# Mutating a minibinder against D-ribose pyranase

The binder covered a surface of D-ribose pyranase from Brachyspira pilosicoli where loops bearing prolines and aromatic side chains lay beside helices rich in polar and acidic ones. It was a 73-residue minibinder that met this surface with two helices.

Target sequence: MKRNGILNKELVTLISELRHGHHIMITDVGFPTPNNARIIDLAITKGVPTIELILKLIDSEMVSEKIIYAKELRTNNPSLHKKVLNIFPDVDKEEVLHTELVEKYSNNIKCFIHTGEYSPWGNIILVSGTDPYLWFEDETTVITDFYHKRFKQIKESGKDDMFIKKDFKRDI

Starting binder sequence: SMEERRRQYEAQEAQIGRRMVYVTETYEEQVAQGRGSPELRRRYEDQMEALHDQYHALKAQYYAIYWAYKAAQ

This is the structural model for those sequences.
Amino acid sequence: MKRNGILNKELVTLISELRHGHHIMITDVGFPTPNNARIIDLAITKGVPTIELILKLIDSEMVSEKIIYAKELRTNNPSLHKKVLNIFPDVDKEEVLHTELVEKYSNNIKCFIHTGEYSPWGNIILVSGTDPYLWFEDETTVITDFYHKRFKQIKESGKDDMFIKKDFKRDI
Amino acid sequence: SMEERRRQYEAQEAQIGRRMVYVTETYEEQVAQGRGSPELRRRYEDQMEALHDQYHALKAQYYAIYWAYKAAQ
Repeated sequence: MKRNGILNKELVTLISELRHGHHIMITDVGFPTPNNARIIDLAITKGVPTIELILKLIDSEMVSEKIIYAKELRTNNPSLHKKVLNIFPDVDKEEVLHTELVEKYSNNIKCFIHTGEYSPWGNIILVSGTDPYLWFEDETTVITDFYHKRFKQIKESGKDDMFIKKDFKRDI
Repeated sequence: SMEERRRQYEAQEAQIGRRMVYVTETYEEQVAQGRGSPELRRRYEDQMEALHDQYHALKAQYYAIYWAYKAAQ
């Protein structure tokens, strides 16, 4: 059996499918998904599982480069907003109106992961990123401005322990 | 019109959001003043659950109409 990590088969399969720039959304209990959406329904009952738990589990096995969430999460549910920021200090943040998140952004989602989260506006898009320590290990590979920014974000966040690190010798 | 329905939804959503902030700040003030108790916490949780239920119902009603409208486009 698996030693540890995510045990849910559908969620493990999804993470293995992700490529750079793919969008997934982890949602509260009632997010109005588009018709014909791919959905992994993890909800058991009210508040089980929480979005915080699911975000931490996904983050332990997936690199994100950006998160997108409703402005209303920050203004109307700051307790949950703080938890989300604590999980993703190493990424770009984009805020949009909740109506835009549902009506525009949800059309570009590879898969929705439903939680039992009952506190509102807890709907977070994760944008799949790359591990820059792996991708730019070779000194002959040119580090672009985007990845210089990524290295800086990761280092300043204090989250670099979660990246696969080898004897990385490049000056970044 | 769908524009009017959206404005009504957004106004009602904002009203629920302001109420949630008010309930939370009131609770945190009582705890900060040393008046925290299991009873105060339970009352807070009950108030928030009712507001969460109202929000989810409002959202479900609006987006049922919205998605039906989009399917007819």

All structures and outcomes here were computed rather than measured, with each design judged at its predicted interface. Each mutation was made in the running best, initially the starting binder, and compared with it.

## Glu10Arg

Glu10, in the binder's first helix, hydrogen-bonded to the target's Thr99 and rested against it. The predicted effect of Glu10Arg on binding was strongly unfavorable. The variant could not be placed reliably on the target, so its contacts were unknown. Arginine is longer and cannot accept hydrogen bonds as glutamate does, which may have made it a poor partner for the threonine. Glu10 stayed.

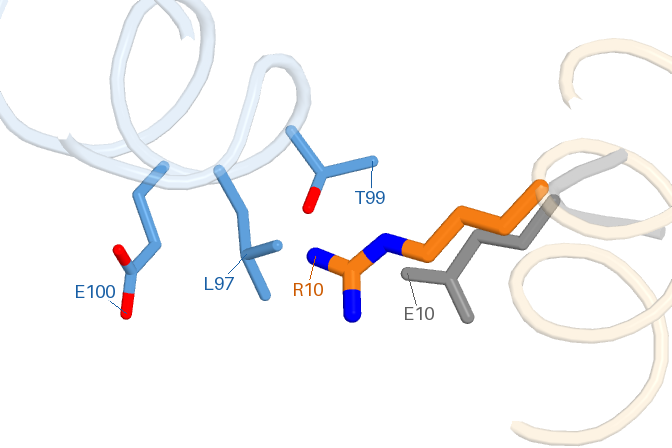
Glu10Arg laid onto the earlier design's pose near target Leu97, Thr99 and Glu100, with the old side chain gray, the new one orange and target residues blue. Dashes in these pictures mark polar contacts in a single prediction; the text goes by what most predictions agree on, which may be fewer bonds.

## His52Arg

His52, in the binder's second helix, lay against the target loop of Tyr118, Ser119 and Pro120. With His52Arg, predicted binding suffered. Arginine still reached Tyr118 and Pro120 but lost Ser119. A compact ring probably fitted this loop better than a flexible, charged chain, and histidine was retained.

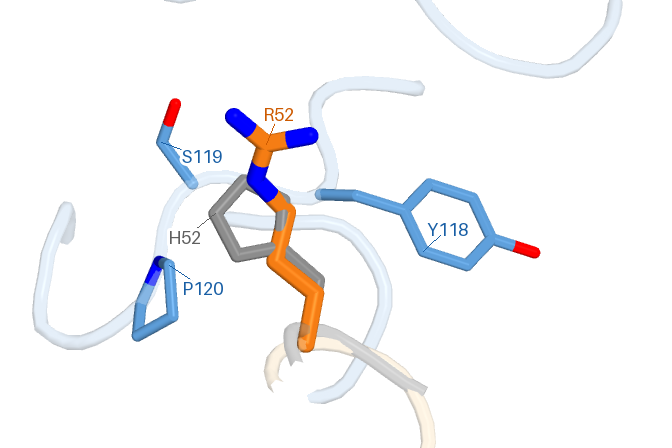
His52Arg beside target Tyr118, Ser119 and Pro120.

## Val21Ala

The binder's Val21, in the first helix, leaned on the target's Asn76. For this binder, Val21Ala hindered modelled binding and was dropped. The prediction gave no dependable arrangement of the complex. Alanine lacks valine's branching methyl groups and may have been too short to reach the target.

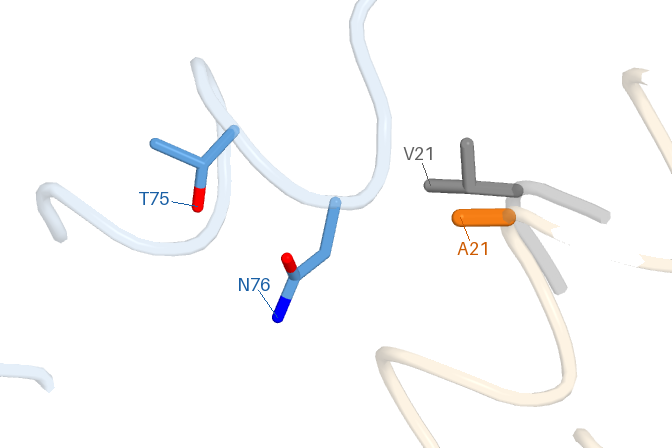
Val21Ala near target Thr75 and Asn76.

## Arg6Asp

Arg6, early in the binder's first helix, formed a salt bridge with the target's Glu103. Predicted affinity for the Arg6Asp variant went down sharply, and its position on the target was uncertain. Reversing the charge presumably replaced attraction to Glu103 with repulsion. Arg6 remained.

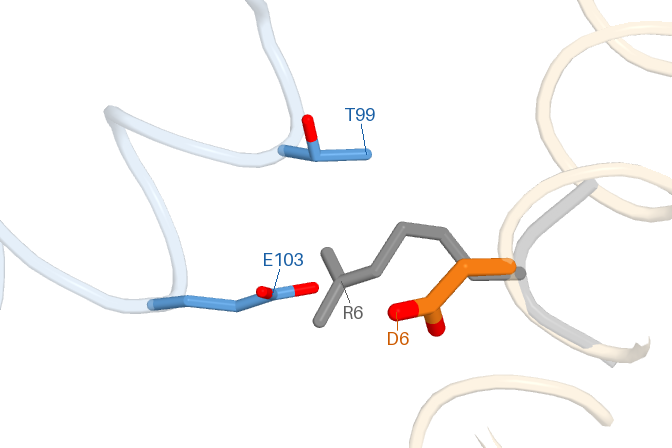
Arg6Asp laid onto the earlier design's pose near target Thr99 and Glu103.

## Tyr9Trp

Tyr9, in the binder's first helix, sat against the target's Thr99. The Tyr9Trp variant was predicted to engage the target far more strongly and became the running best.

The tryptophan itself only grazed Thr99, so its own contacts did not explain the gain. Elsewhere, the binder's Glu13 gained contact and a hydrogen bond with target His98, while binder Tyr55 lost its bond to that histidine. Binder Lys59 also gained a bond to the backbone of target Gly30. The larger ring may have acted indirectly, by shifting how the helices sat.

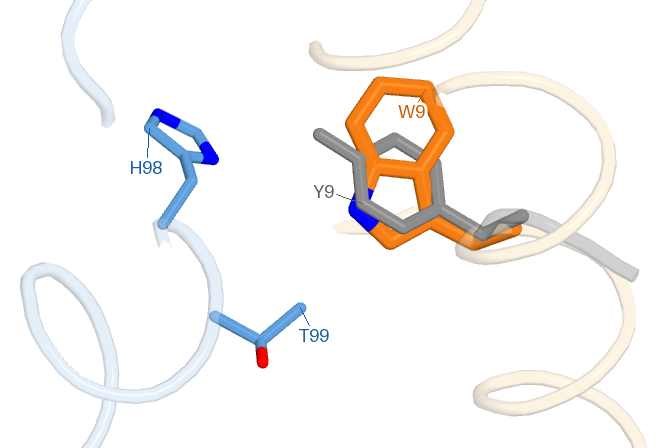
Tyr9Trp beside target His98 and Thr99.

## Lys59Gln

Lys59, in the binder's second helix, formed a salt bridge with target Asp28, hydrogen-bonded to the Gly30 backbone, and touched Gly30 and Pro32. The computed effect of Lys59Gln was favorable, and the mutation joined Tyr9Trp in the running best.

Glutamine gave up the salt bridge, kept the backbone bond and Pro32 contact, and added a hydrogen bond to target His98. Its amide can both donate and accept, which probably suited the space between loop and helix. The binder's Tyr55 regained its bond to His98, while binder Glu13, Asp53 and Tyr55 lost bonds to target His98, Tyr118 and Trp121, respectively.

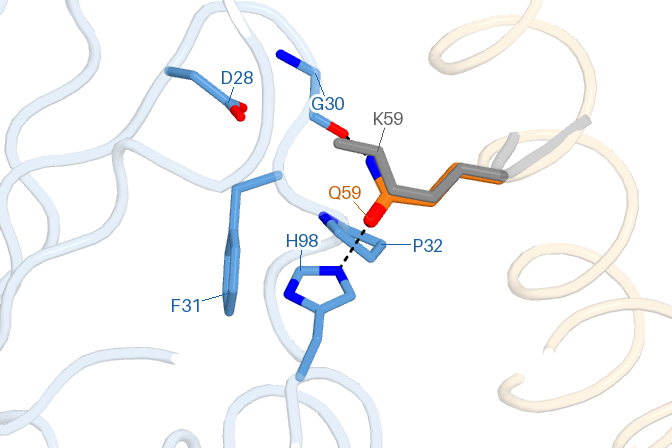
Lys59Gln among target Asp28, Gly30, Phe31, Pro32 and His98.

## Glu13Tyr

The binder's Glu13, in the first helix, touched target His98 and Trp121 and hydrogen-bonded to the latter, but lay near the like-charged Glu72. With Glu13Tyr, modelled binding weakened, so glutamate stayed.

Tyrosine removed the like-charge pairing, touched all of these target residues and kept the bond to Trp121, which left the decline largely unexplained. Among other shifts, binder Glu10 stopped resting against target Thr99, so the bulkier ring may have disturbed the helix's fit.

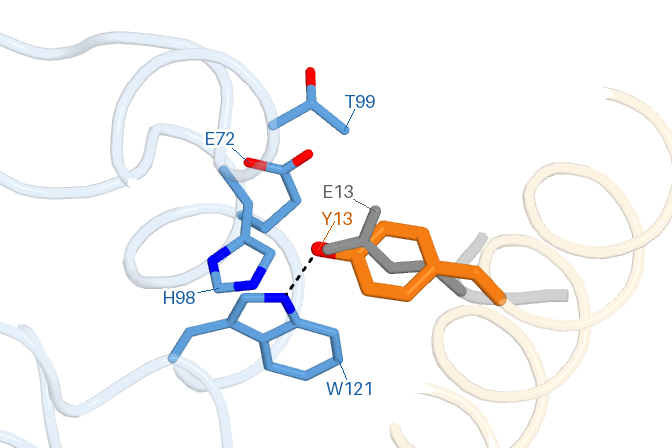
Glu13Tyr among target Glu72, His98, Thr99 and Trp121.

## Tyr55Phe

Tyr55, in the binder's second helix, lay against target Pro120 and Trp121 and hydrogen-bonded to His98. For this binder, Tyr55Phe was predicted to be roughly neutral. Phenylalanine kept the ring contacts and lost the hydrogen bond, suggesting that the hydroxyl added little. The running best kept tyrosine.

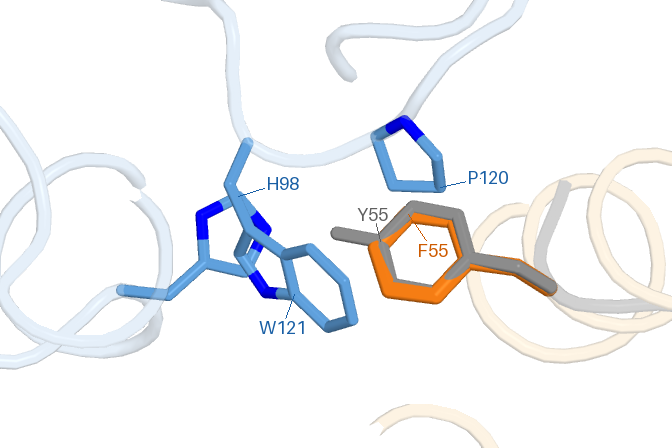
Tyr55Phe beside target His98, Pro120 and Trp121.

## Arg6Gln

In the running best, the binder's Arg6 hydrogen-bonded to target Thr99 as well as pairing with Glu103. Predicted affinity for the Arg6Gln variant went down, and it was set aside. Glutamine offered a neutral hydrogen bond to Glu103 and lost Thr99. Together with the larger drop for aspartate, this suggested a preference for positive over neutral, and neutral over negative.

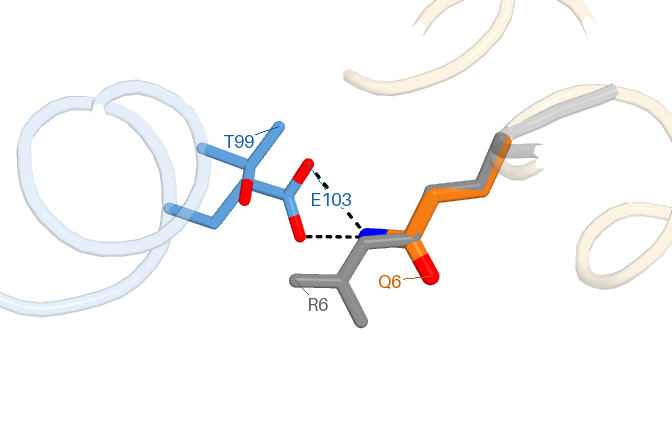
Arg6Gln near target Thr99 and Glu103.

## His56Gln

His56, in the binder's second helix, nestled against target Val29 and Tyr118 and hydrogen-bonded to the Tyr118 backbone. The His56Gln variant engaged the target far less strongly in the prediction and was discarded.

Glutamine lost those contacts and merely brushed target Gly30. Binder His52 also lost touch with target Ser119, while binder Tyr62 gained a bond to target Glu103. A flat ring seemed necessary to fill the space between the loops.

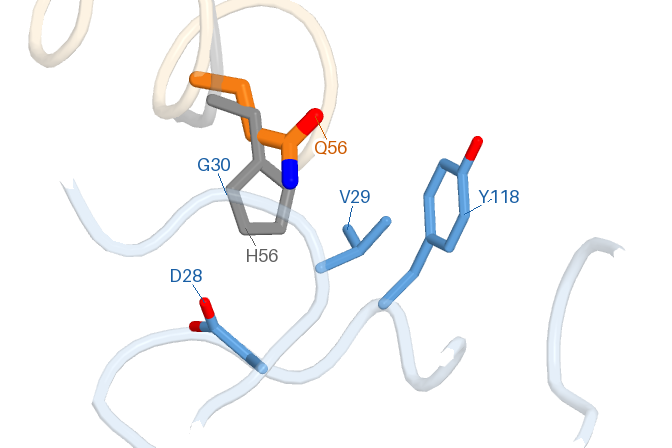
His56Gln among target Asp28, Val29, Gly30 and Tyr118.

## Tyr63Asn

The binder's Tyr63, in the second helix, lay across target Pro32, Val102 and Glu103 and hydrogen-bonded to Glu103. The modelled effect of Tyr63Asn was strongly unfavorable, so tyrosine remained.

Asparagine reached only Pro32. Among other changes, binder Tyr55 and Gln59 lost their bonds to target His98 and the Gly30 backbone, respectively. A short polar side chain probably could neither cover the nonpolar proline and valine nor reach the glutamate.

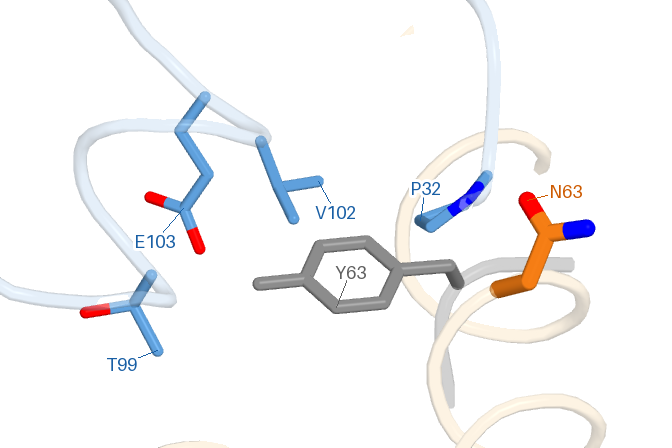
Tyr63Asn among target Pro32, Thr99, Val102 and Glu103.

## Glu13Arg

The binder's Glu13 still lay against target His98 and Trp121, bonded to Trp121 and close to Glu72. With Glu13Arg, predicted binding suffered badly, and no trustworthy placement emerged. A positive charge near Glu72 might have seemed attractive, but both arginine and tyrosine were larger than glutamate, and both fared worse. Space may have mattered more than charge. Glu13 was kept.

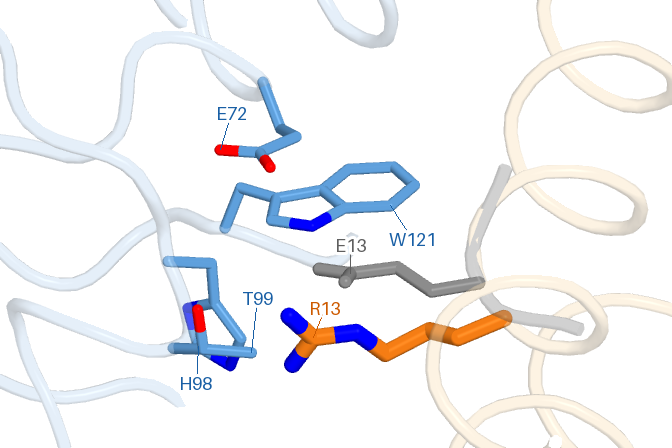
Glu13Arg laid onto the earlier design's pose near target Glu72, His98, Thr99 and Trp121.

## Gln59His

The binder's Gln59 hydrogen-bonded to target His98 and the Gly30 backbone while touching Pro32. For this binder, Gln59His hindered computed binding, and glutamine stayed.

Histidine touched Pro32 and His98 and bonded to His98, but lost Gly30. Among other shifts, binder Trp67 lost its bond to the target's Pro32 backbone. Lysine had bonded to Gly30 without His98, and histidine did the reverse, so glutamine's advantage plausibly lay in linking both.

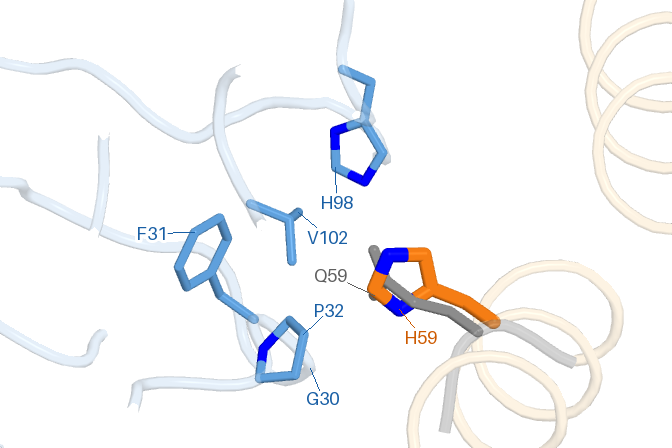
Gln59His among target Gly30, Phe31, Pro32, His98 and Val102.

## Tyr63Asp

The binder's Tyr63 still covered target Pro32 and Val102 and both touched and bonded to Glu103. Predicted affinity for the Tyr63Asp variant fell steeply, and the model could not settle where it sat. Like asparagine, aspartate probably left the nonpolar patch uncovered, and its charge may also have repelled Glu103. It was not carried forward.

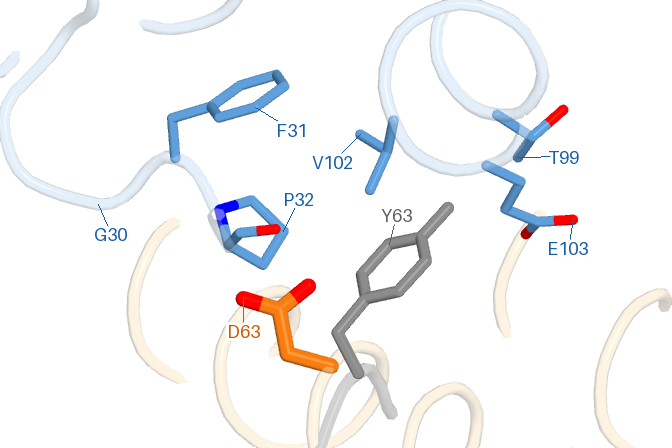
Tyr63Asp laid onto the earlier design's pose near target Gly30, Phe31, Pro32, Thr99, Val102 and Glu103.

## His56Tyr

The binder's His56 remained against target Val29 and Tyr118, bonded to the Tyr118 backbone. The His56Tyr variant was predicted to engage the target more strongly and became the running best.

Tyrosine touched target Asp28, Val29, Gly30, Tyr118 and Pro120, and hydrogen-bonded to Asp28 and the Ser119 backbone. The binder's His52 and Tyr62 contacts changed just as they had with glutamine, so they were unlikely to explain the gain. More probably, the larger ring filled the space between the loops while its hydroxyl found polar partners.

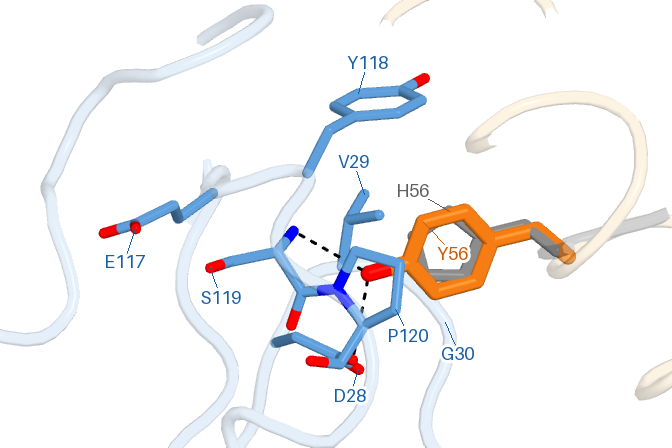
His56Tyr among target Asp28, Val29, Gly30, Glu117, Tyr118, Ser119 and Pro120.

## Glu49Arg

Glu49, in the binder's second helix, formed a salt bridge with the target's Lys46. The predicted effect of Glu49Arg on binding was about nil. Arginine put a like charge near Lys46 at little apparent cost, perhaps because these flexible side chains could move apart or were screened by water. The running best kept glutamate.

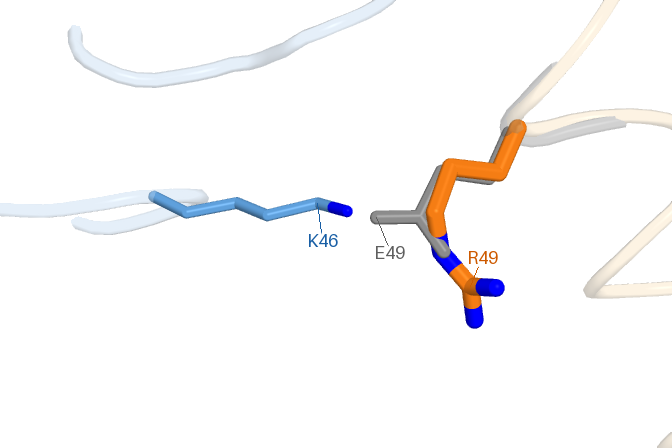
Glu49Arg near target Lys46.

## The final design and the target's preferences

The best design overall was Tyr9Trp + Lys59Gln + His56Tyr. Its predicted binding was far better than the starting binder's, and its interface was modelled with confidence.

Final binder sequence: SMEERRRQWEAQEAQIGRRMVYVTETYEEQVAQGRGSPELRRRYEDQMEALHDQYYALQAQYYAIYWAYKAAQ

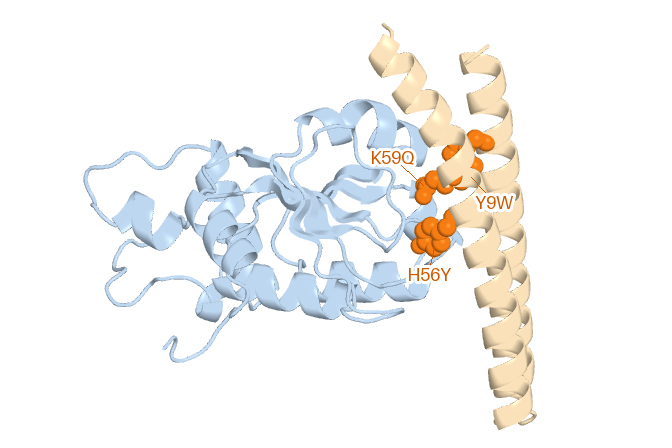
The whole final complex, with the target pale blue, the binder pale orange and the side chains that differ from the start as orange spheres.

On the binder's second helix, the predictions favored rings against the target's loops: tyrosine at 56 between Asp28 and Pro120, tyrosine at 63 across Pro32, Val102 and Glu103, and histidine over arginine at 52. Position 55 accepted either tyrosine or phenylalanine against target Pro120 and Trp121. At 59 they favored glutamine, linking the target's Gly30 backbone to His98.

On the first helix, they favored arginine at 6 facing target Glu103, glutamate at 10 and 13 beside target Thr99 and Trp121, and valine over alanine at 21. Tryptophan was strongly preferred to tyrosine at 9, although its role appeared indirect.

The predictions argued against acidic side chains facing target Glu103, polar side chains without a ring at binder positions 56 and 63, arginine at 10, and bulkier residues at 13. Charge pairing had to be judged site by site: the salt bridge to target Glu103 appeared valuable, whereas those from binder positions 49 and 59 could be given up.